The starting design was a helical minibinder of 70 residues that laid its second and third helices against TusB, a sulfurtransferase complex subunit from Endozoicomonas.

Target sequence: MKTLHTINKTGQPFENCLRSVAEGDTILLIEDGVYGLLVGKRQLETIRSTCKLIAMNQDLKARGIHAPDDCLAINYEQFVEQSLEHDKVISWF

Starting design: SIEEEAEEAIALIRRVARRAREKYGDEYAERIIRLAEKMIDRVREAERRGDRGKILLYRIILEKLLKELN

Folding the sequences together gives this model.
């Protein structure tokens, strides 16, 4: 069973999500959650071997953030595909 | 009601597919239509289970996608 986790802001929702991820899960950063690539970089590096990391390209561009090599920037069509490919979707906000 | 929420989500799915065809042509629309069929199945399943949270999540994703296509 695989869970897609969406995170739309940093702070407690971001930290709670990272404590909840399991092997094979995916973290998708959306909206202000993309700032997690900056303020949560170390925490994301800790869970990288556990799960896949992706971010909404539109939200990255709006905030002037460049996705690192290990974070795939996706569009909304791919967001739909990701939601369908996982057994569960959990939103952290 | 959850039934009304499911119907609204399905209407959004169909609007997304229609808008994709208008904006990017048939090839892109066929890809979106295949995704839309899968999403309709997931919305109907969520409706049967009483899972309003999942229906709401799909509506949020679809509203954002529709705005991108507009």
């Amino acid at each position: 069973m695989k869970t897609l986790h969406t995170i739309n802001k940093t702070g407690q929702p971001f930290e709670n999500c990272l404590r909840s991820v399991a092997e094979g899960d995916t973290i998708l950063l959306i909206e202000d959650g993309v700032y997690g690539l900056l303020v949560g970089k170390r925490q994301l590096e800790t869970i990288r071997s556990t799960c896949k990391l992706i971010a909404m390209n539109q939200d990255l561009k709006a905030r002037g953030i460049h996705a690192p090599d290990d974070c795939l920037a996706i569009n909304y069509e791919q967001f739909v595909e990701q939601s369908l490919e996982h057994d569960k979707v959990i939103s952290w906000f | 009601s959850i039934e009304e929420e499911a119907e609204e989500a399905i209407a959004l799915i169909r609007r997304v597919a229609r808008r994709a065809r208008e904006k990017y042509g048939d090839e892109y629309a066929e890809r979106i239509i295949r995704l839309a069929e899968k999403m309709i199945d997931r919305v109907r399943e969520a409706e049967r289970r009483g899972d309003r949270g999942k229906i709401l999540l799909y509506r949020i994703i679809l509203e954002k996608l529709l705005k991108e296509l507009n």

The site centred on a target helix running from Y76 to L84. From binder helix 2, R31 formed a salt bridge with target E77, I32 rested against the same glutamate, and L35, K38, M39 and R42 gathered around target L84. From helix 3, L57, Y58 and I61 met target V89, S83 and F79 respectively, while K64 and L65 lay against target Y76. All structures and changes in binding described here were computed, and none was measured. Each round mutated the best design so far, called the baseline, and residues belong to the binder unless marked as the target's.

Round 1 introduced R18K/Y28R/I61L, and the variant was predicted to bind far more tightly. Y28 had only grazed target E77, whereas R28 formed a salt bridge with it. L61 kept the isoleucine's contact with target F79 and also reached target Y76, while position 18 stayed off the interface. Nearby, L65 gained contact with target E77, and E68 settled against target N75 and gained a hydrogen bond to the backbone of target Y76. Charge pairing and fuller packing probably both helped, although their shares could not be separated. This variant became the baseline.

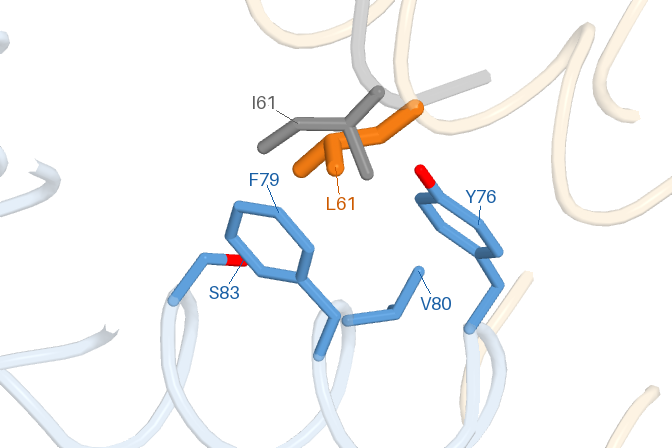
I61L beside target Y76, F79, V80 and S83, with the old side chain in gray, the new one in orange and target residues in blue. In every panel, a dashed line is a polar contact in that particular model; some don't hold up in repeat predictions, and the text doesn't count them.

Round 2 tried R42K/E68I, and predicted affinity was much lower. R42 had hydrogen-bonded to the backbone of target L84, and E68 to that of target Y76 and E77. The variant could not be placed reliably on the target, so its contacts were unknown. Target Y76 and E77 lie at the start of a helix, where exposed backbone NH groups typically welcome a carboxylate, and an isoleucine side chain cannot accept their hydrogen bonds.

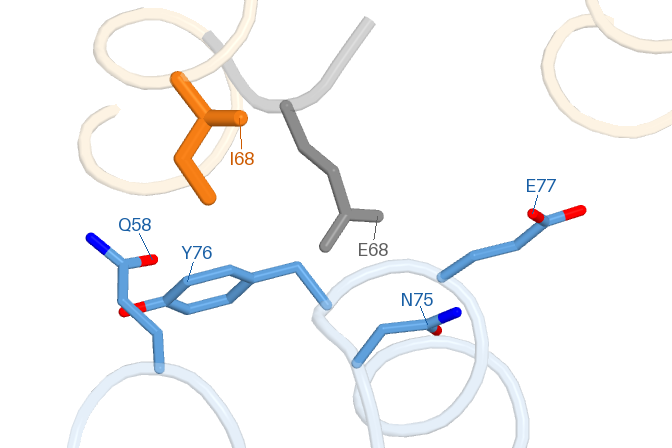
E68I with target Q58, N75, Y76 and E77.

In round 3, R31E/R42K/E68S was predicted to bind far worse, again without a dependable binding geometry. In the baseline, R31 paired with target E77 and E81, so a glutamate there would be expected to turn attraction into repulsion. Serine at 68 can form hydrogen bonds but lacks glutamate's reach and charge. Either mutation could have been costly.

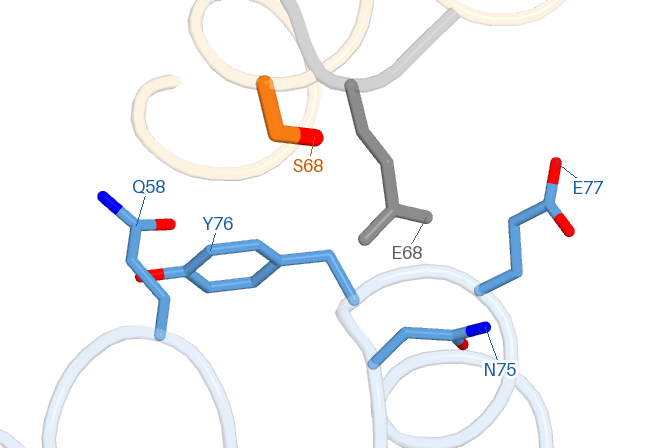
E68S near target Q58, N75, Y76 and E77.

Round 4 combined R28E/K38G/E68I, which was predicted to destabilize the complex greatly. No trustworthy arrangement emerged, and each mutation had a plausible cost. R28E reversed the charge facing target E77, K38G removed a side chain from target L84 while putting flexible glycine into a helix, and E68I removed the carboxylate beside the target backbone. The round 1 design remained the baseline.

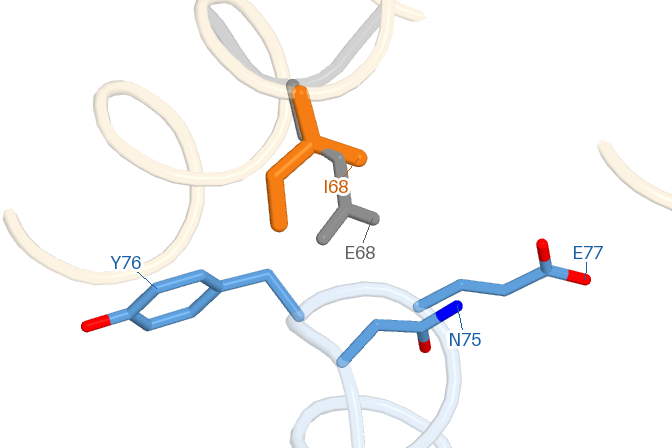
E68I with target N75, Y76 and E77, the variant superimposed on the earlier design's pose.

Round 5 made R31K/I60F, and the design was predicted to bind better. K31 preserved the salt bridges to target E77 and E81, suggesting that either positive side chain could serve. I60 had made no lasting contact, and the larger F60 just brushed target Y76. L35 gained contact with target E77, while I32 lost it and L65 drew away from target Y76. These small shifts did not clearly explain the gain. Both mutations were carried forward.

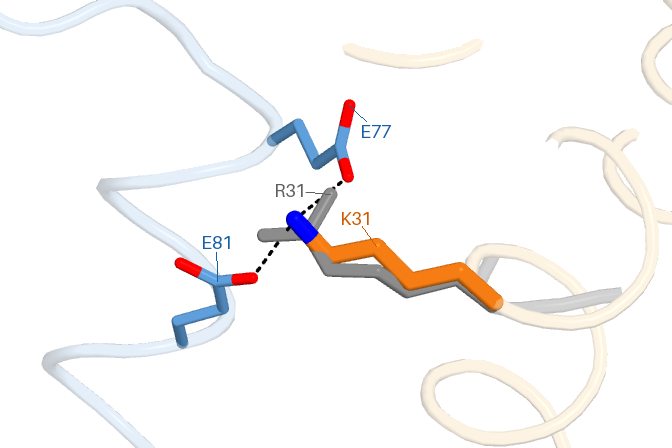
R31K with target E77 and E81.

Round 6 tested R42K alone, and predicted affinity was essentially unchanged. Lysine still lay against target L84 but lacked arginine's hydrogen bond to its backbone. That bond therefore seemed to contribute little, which cast suspicion on the other mutations in rounds 2 and 3. The baseline kept R42.

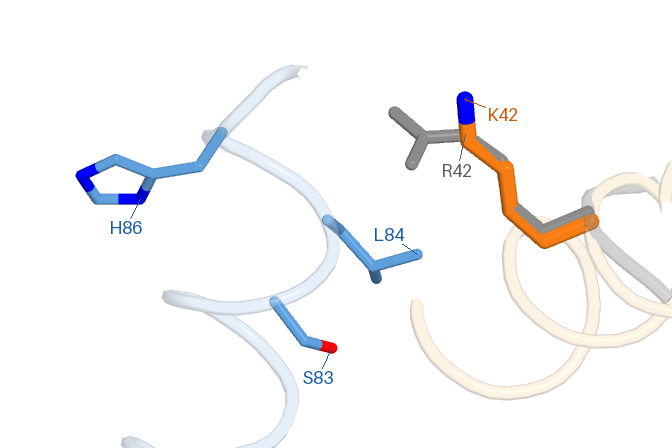
R42K beside target S83, L84 and H86.

In round 7, M39W/K54P was predicted to bind much more weakly, and its position on the target was uncertain. M39 had nestled against target V80 and L84, where a bulky, rigid tryptophan may not have fitted. K54 had scarcely touched target D87, but proline lacks a backbone NH and could have distorted helix 3. Neither mutation was kept.

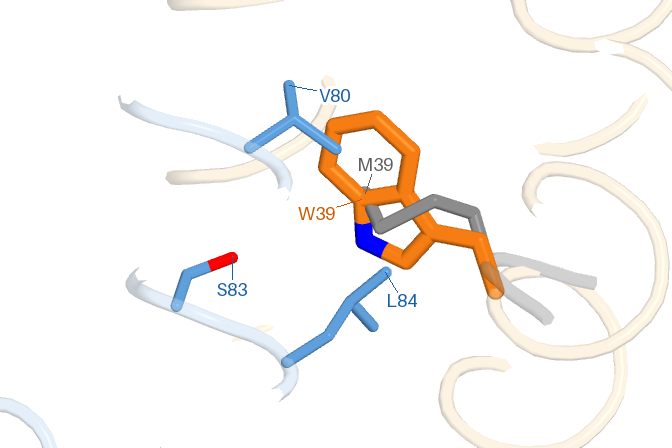
M39W with target V80, S83 and L84, the variant overlaid on the earlier design's pose.

Round 8 introduced L35E/E68Y, and predicted affinity fell sharply. With no reliable model of the complex, only the old contacts offered clues. L35 had lain against target E77 and E81, an unwelcoming neighbourhood for another negative charge. Tyrosine at 68 put a large neutral ring where a carboxylate had met the target backbone.

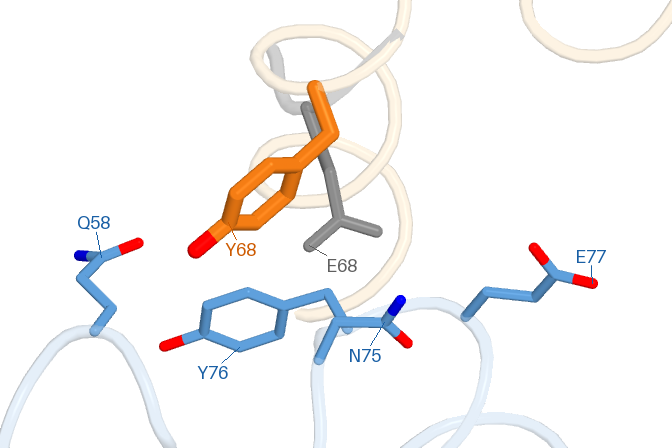
E68Y with target Q58, N75, Y76 and E77, the variant placed on the earlier design's pose.

Round 9 paired R28H/I33S, which was predicted to bind far worse. Histidine, shorter than arginine and mostly uncharged at neutral pH, lost the salt bridge to target E77. L35 also left that glutamate, and E68 lost its contact with target N75 and its bond to the backbone of target Y76. Position 33 had no persistent target contact in either form, although serine might have weakened the binder's own fold. The baseline stood.

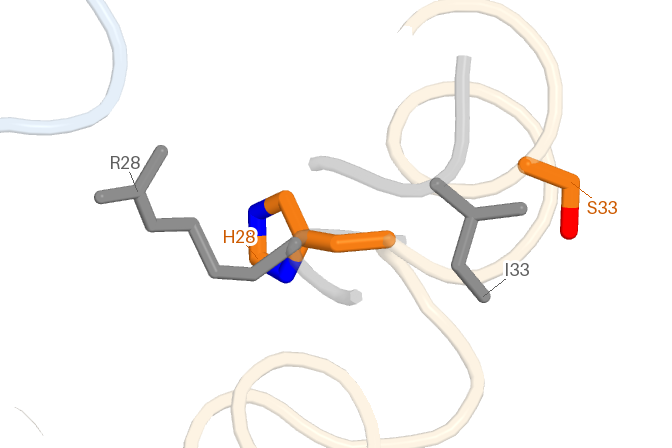
R28H/I33S, with the old binder overlaid on the new pose and no target residue near enough to draw.

In round 10, the single mutation K64Y was predicted to destabilize the complex severely. K64 had rested on target Y76, whereas the tyrosine met target I30, E31, M56 and F79 and hydrogen-bonded to target D59. The binder shifted, bringing A20 and Y24 onto target Y76. Meanwhile L65 left target E77, and E68 lost its hold on target N75 and the backbone of target Y76. The new contacts apparently could not repay the loss of the original arrangement, and K64 was retained.

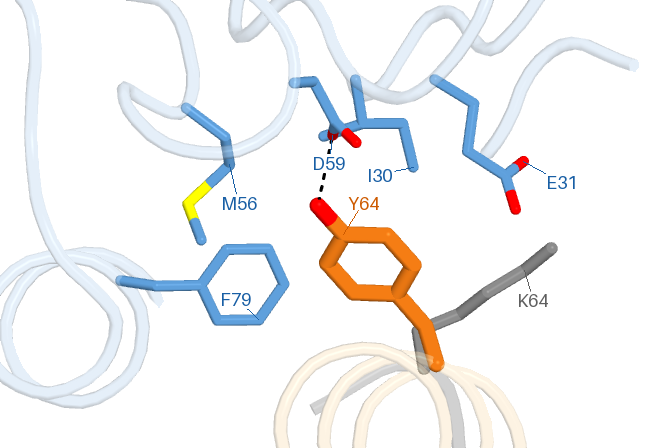
K64Y among target I30, E31, M56, D59 and F79, with the old binder overlaid on the new pose.

Round 11 tried R28E/K38G, and the variant was predicted to bind much more weakly. As in round 4, it found no convincing placement, but this time E68 was intact. Reversing the charge beside target E77 and removing the side chain beside target L84 were thus damaging enough as a pair, though neither was isolated.

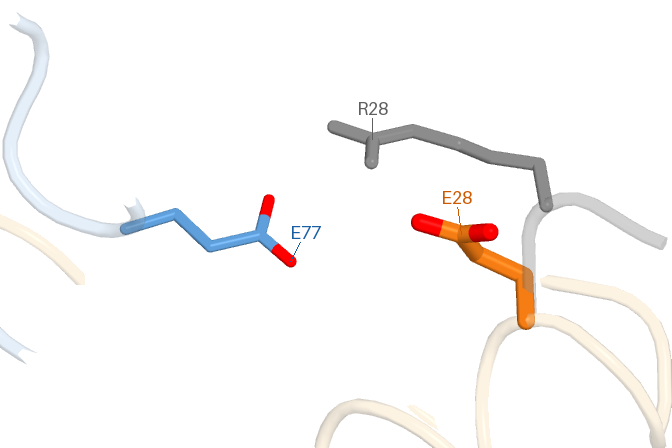
R28E with target E77.

Round 12 made R28K/L65F, which was predicted to bind about as well as the baseline. K28 maintained the salt bridge to target E77. F65 kept leucine's contact with that residue and extended to target Y76 and V80, while L35 lost touch with target E77. Lysine and phenylalanine seemed tolerated together, but the broader packing brought no net gain, and the pair was not adopted.

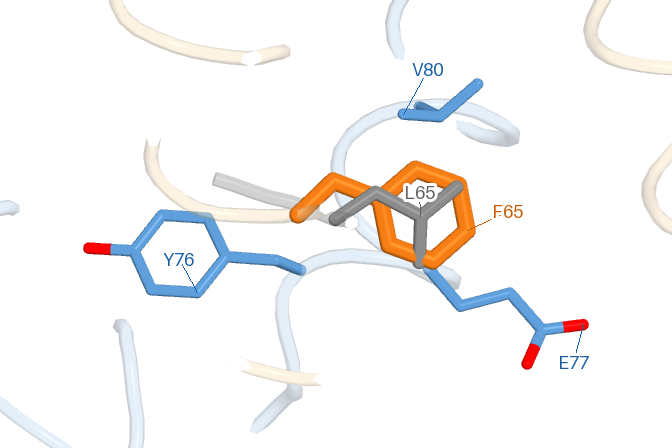
L65F beside target Y76, E77 and V80.

Round 13 tested E68I alone, and predicted affinity was far lower. Replacing the glutamate that touched target N75 and bonded to the backbone of target Y76 and E77 was enough to leave the binder without a well-defined placement. This supported the idea that E68 anchored the binder at the start of the target helix. The mutation could by itself have accounted for round 2.

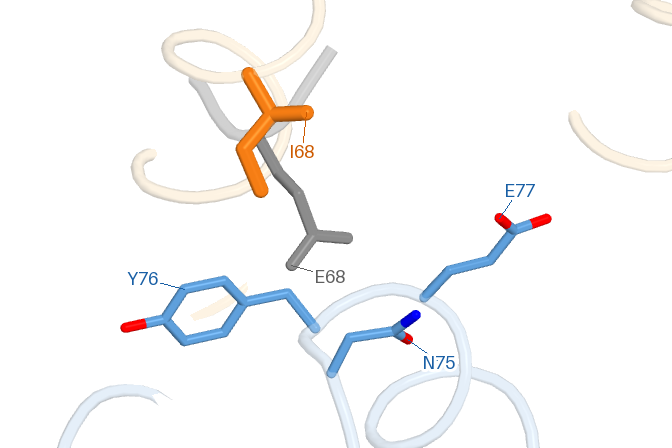
E68I with target N75, Y76 and E77.

In round 14, K38V/Y58I was predicted to bind far worse, with no credible bound arrangement. K38 had leaned on target L84 and Y58 had only skimmed target S83, so the contacts hardly explained a loss this large. Both replacements are branched at the beta carbon, which may have suited these helical positions poorly.

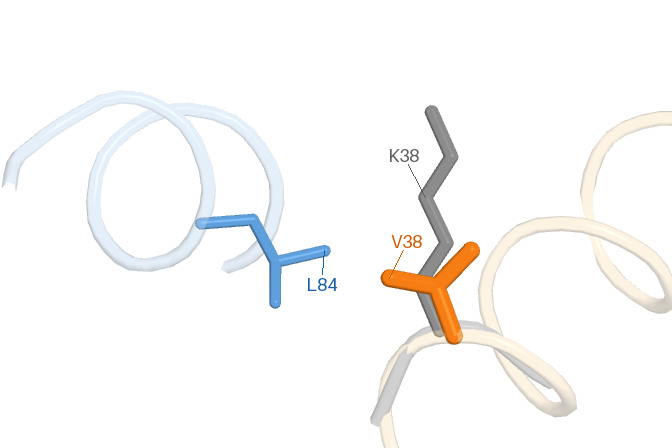
K38V with target L84, the variant superimposed on the earlier design's pose.

Round 15 combined R42M/F60Y/L65N and was predicted to destabilize the complex strongly. The new contacts could not be established. R42's bond to the backbone of target L84 had already appeared dispensable, and F60 had made only glancing contact with target Y76. L65N was a reasonable but unproven suspect, since it put a polar residue with low helix propensity where leucine had packed against target E77. The round 5 design remained the baseline.

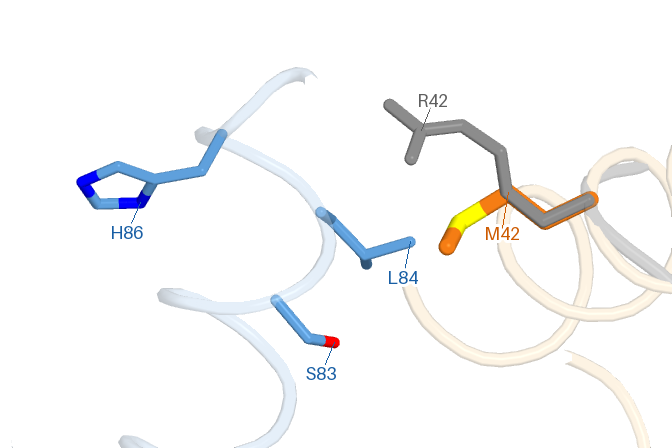
R42M with target S83, L84 and H86, the variant overlaid on the earlier design's pose.

Round 16 introduced Y24Q, and the design was predicted to bind more tightly. This loop position made no sustained contact with the target before or after. Elsewhere, I32 replaced L35 against target E77. The contacts did not explain the improvement, which may have arisen indirectly through the way the loop positioned helix 2. Y24Q joined the baseline.

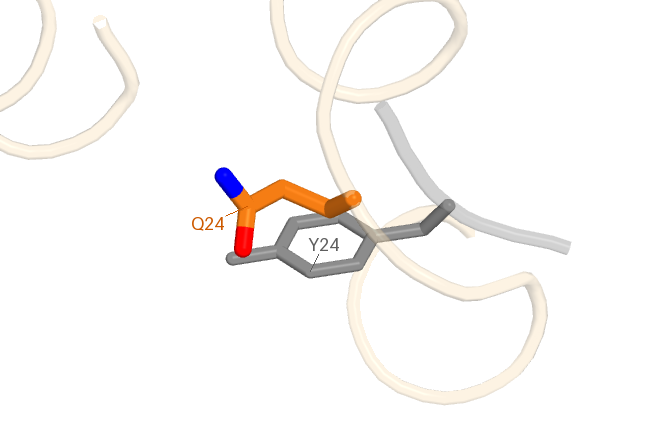
Y24Q, with no target residue close enough to be shown.

In round 17, R28K/E68T gave a much lower predicted affinity. K28 again held the salt bridge to target E77. T68, however, only brushed target Y76, losing glutamate's backbone hydrogen bonds and its contact with target N75, and L61 also slipped off target Y76. Since R28K had been tolerated in round 12, the short, neutral threonine was the likelier cause.

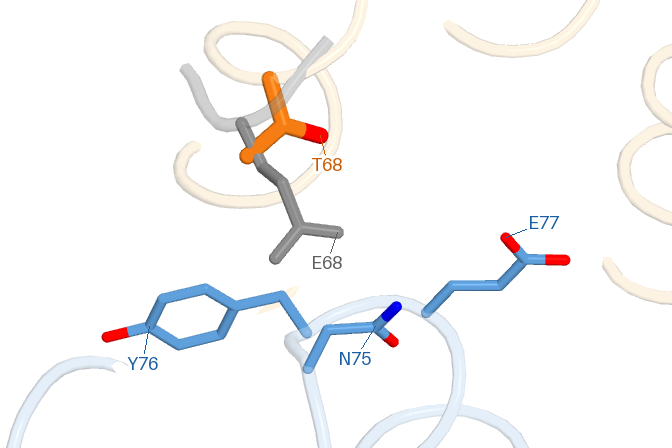
E68T beside target N75, Y76 and E77.

Round 18 tried L65Y, which was predicted to bind much more weakly. Tyrosine kept leucine's contacts with target Y76 and E77 and added target V80. K38 gained contact with target L84, R42 bonded to the backbone of target H86, and K64 paired with target E31. However, I32 left target E77, and E68 lost both target N75 and its bond to the backbone of target E77. Because phenylalanine had been tolerated alongside R28K, the extra hydroxyl may have been what disturbed the E68 anchor. L65 stayed.

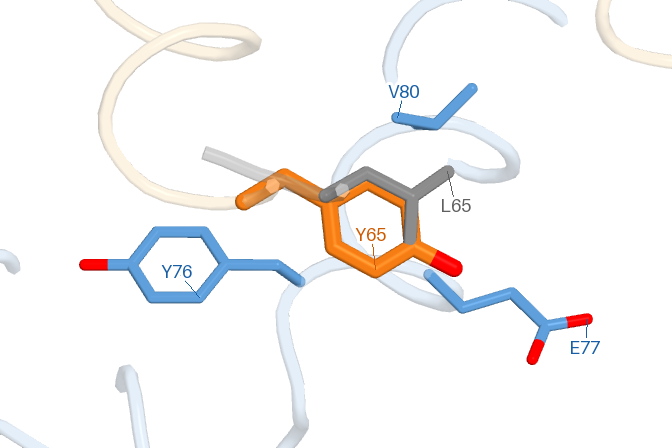
L65Y with target Y76, E77 and V80.

Round 19 made I32V/R42V, and the pair was predicted to stabilize the complex. Both positions lost contact: V32 only grazed target E77, and V42 only grazed target L84, without arginine's backbone hydrogen bond. In exchange, K38 and Y58 closed onto target L84. The smaller side chains may have let their neighbours settle more favorably, although neither mutation could be credited alone. Both were kept.

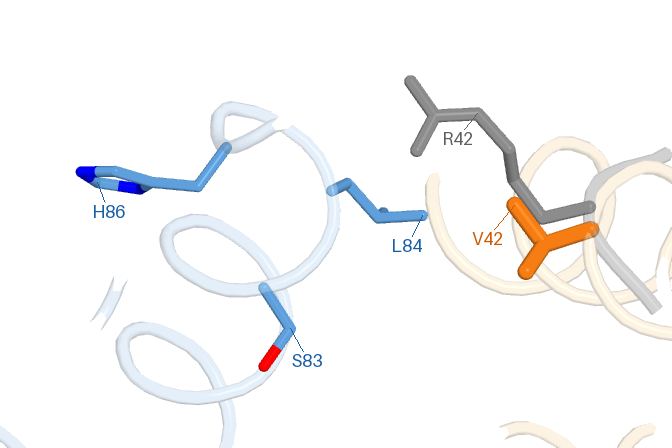
R42V beside target S83, L84 and H86.

The round 19 design was the best overall. It carried R18K/Y24Q/Y28R/R31K/I32V/R42V/I60F/I61L, had a confidently modelled interface, and was predicted to bind far better than the starting design.

Final design: SIEEEAEEAIALIRRVAKRAREKQGDERAEKVIRLAEKMIDVVREAERRGDRGKILLYRFLLEKLLKELN

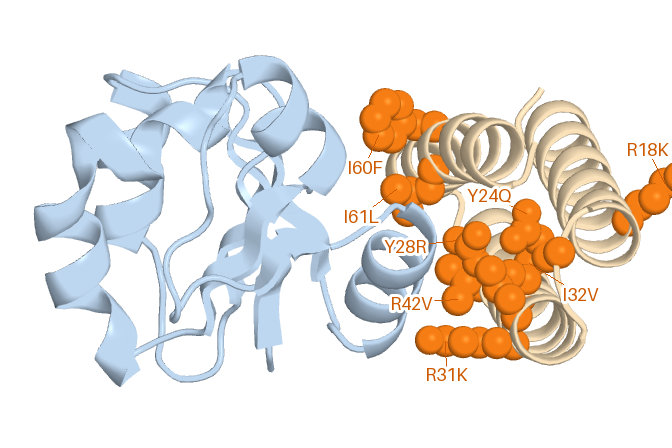
The whole final complex, with the target in pale blue, the binder in pale orange and side chains that differ from the start as orange spheres.

Against this face of TusB, the predictions most consistently favored glutamate at binder position 68, hydrogen-bonded to the backbone of target Y76 and E77. They also favored arginine or lysine at 28 and 31, opposite the acidic patch of target E77 and E81. Medium-sized hydrophobic side chains supplied much of the packing, with L35 and M39 around target V80, L57 on target V89, L61 on target Y76, F79 and V80, and L65 against target E77. K38 and Y58 joined M39 at target L84 and K64 lay along target Y76, whereas position 42 needed neither a charge nor a hydrogen bond.

The predictions disfavored tyrosine at 64 or 65 and every variant that replaced E68. On the weaker evidence of combined mutations, they also argued against acidic residues at 28, 31 or 35, tryptophan at 39, and glycine or proline within the binding helices. Additional contacts were not predicted to pay when they loosened the hold of E68 on the start of the target helix.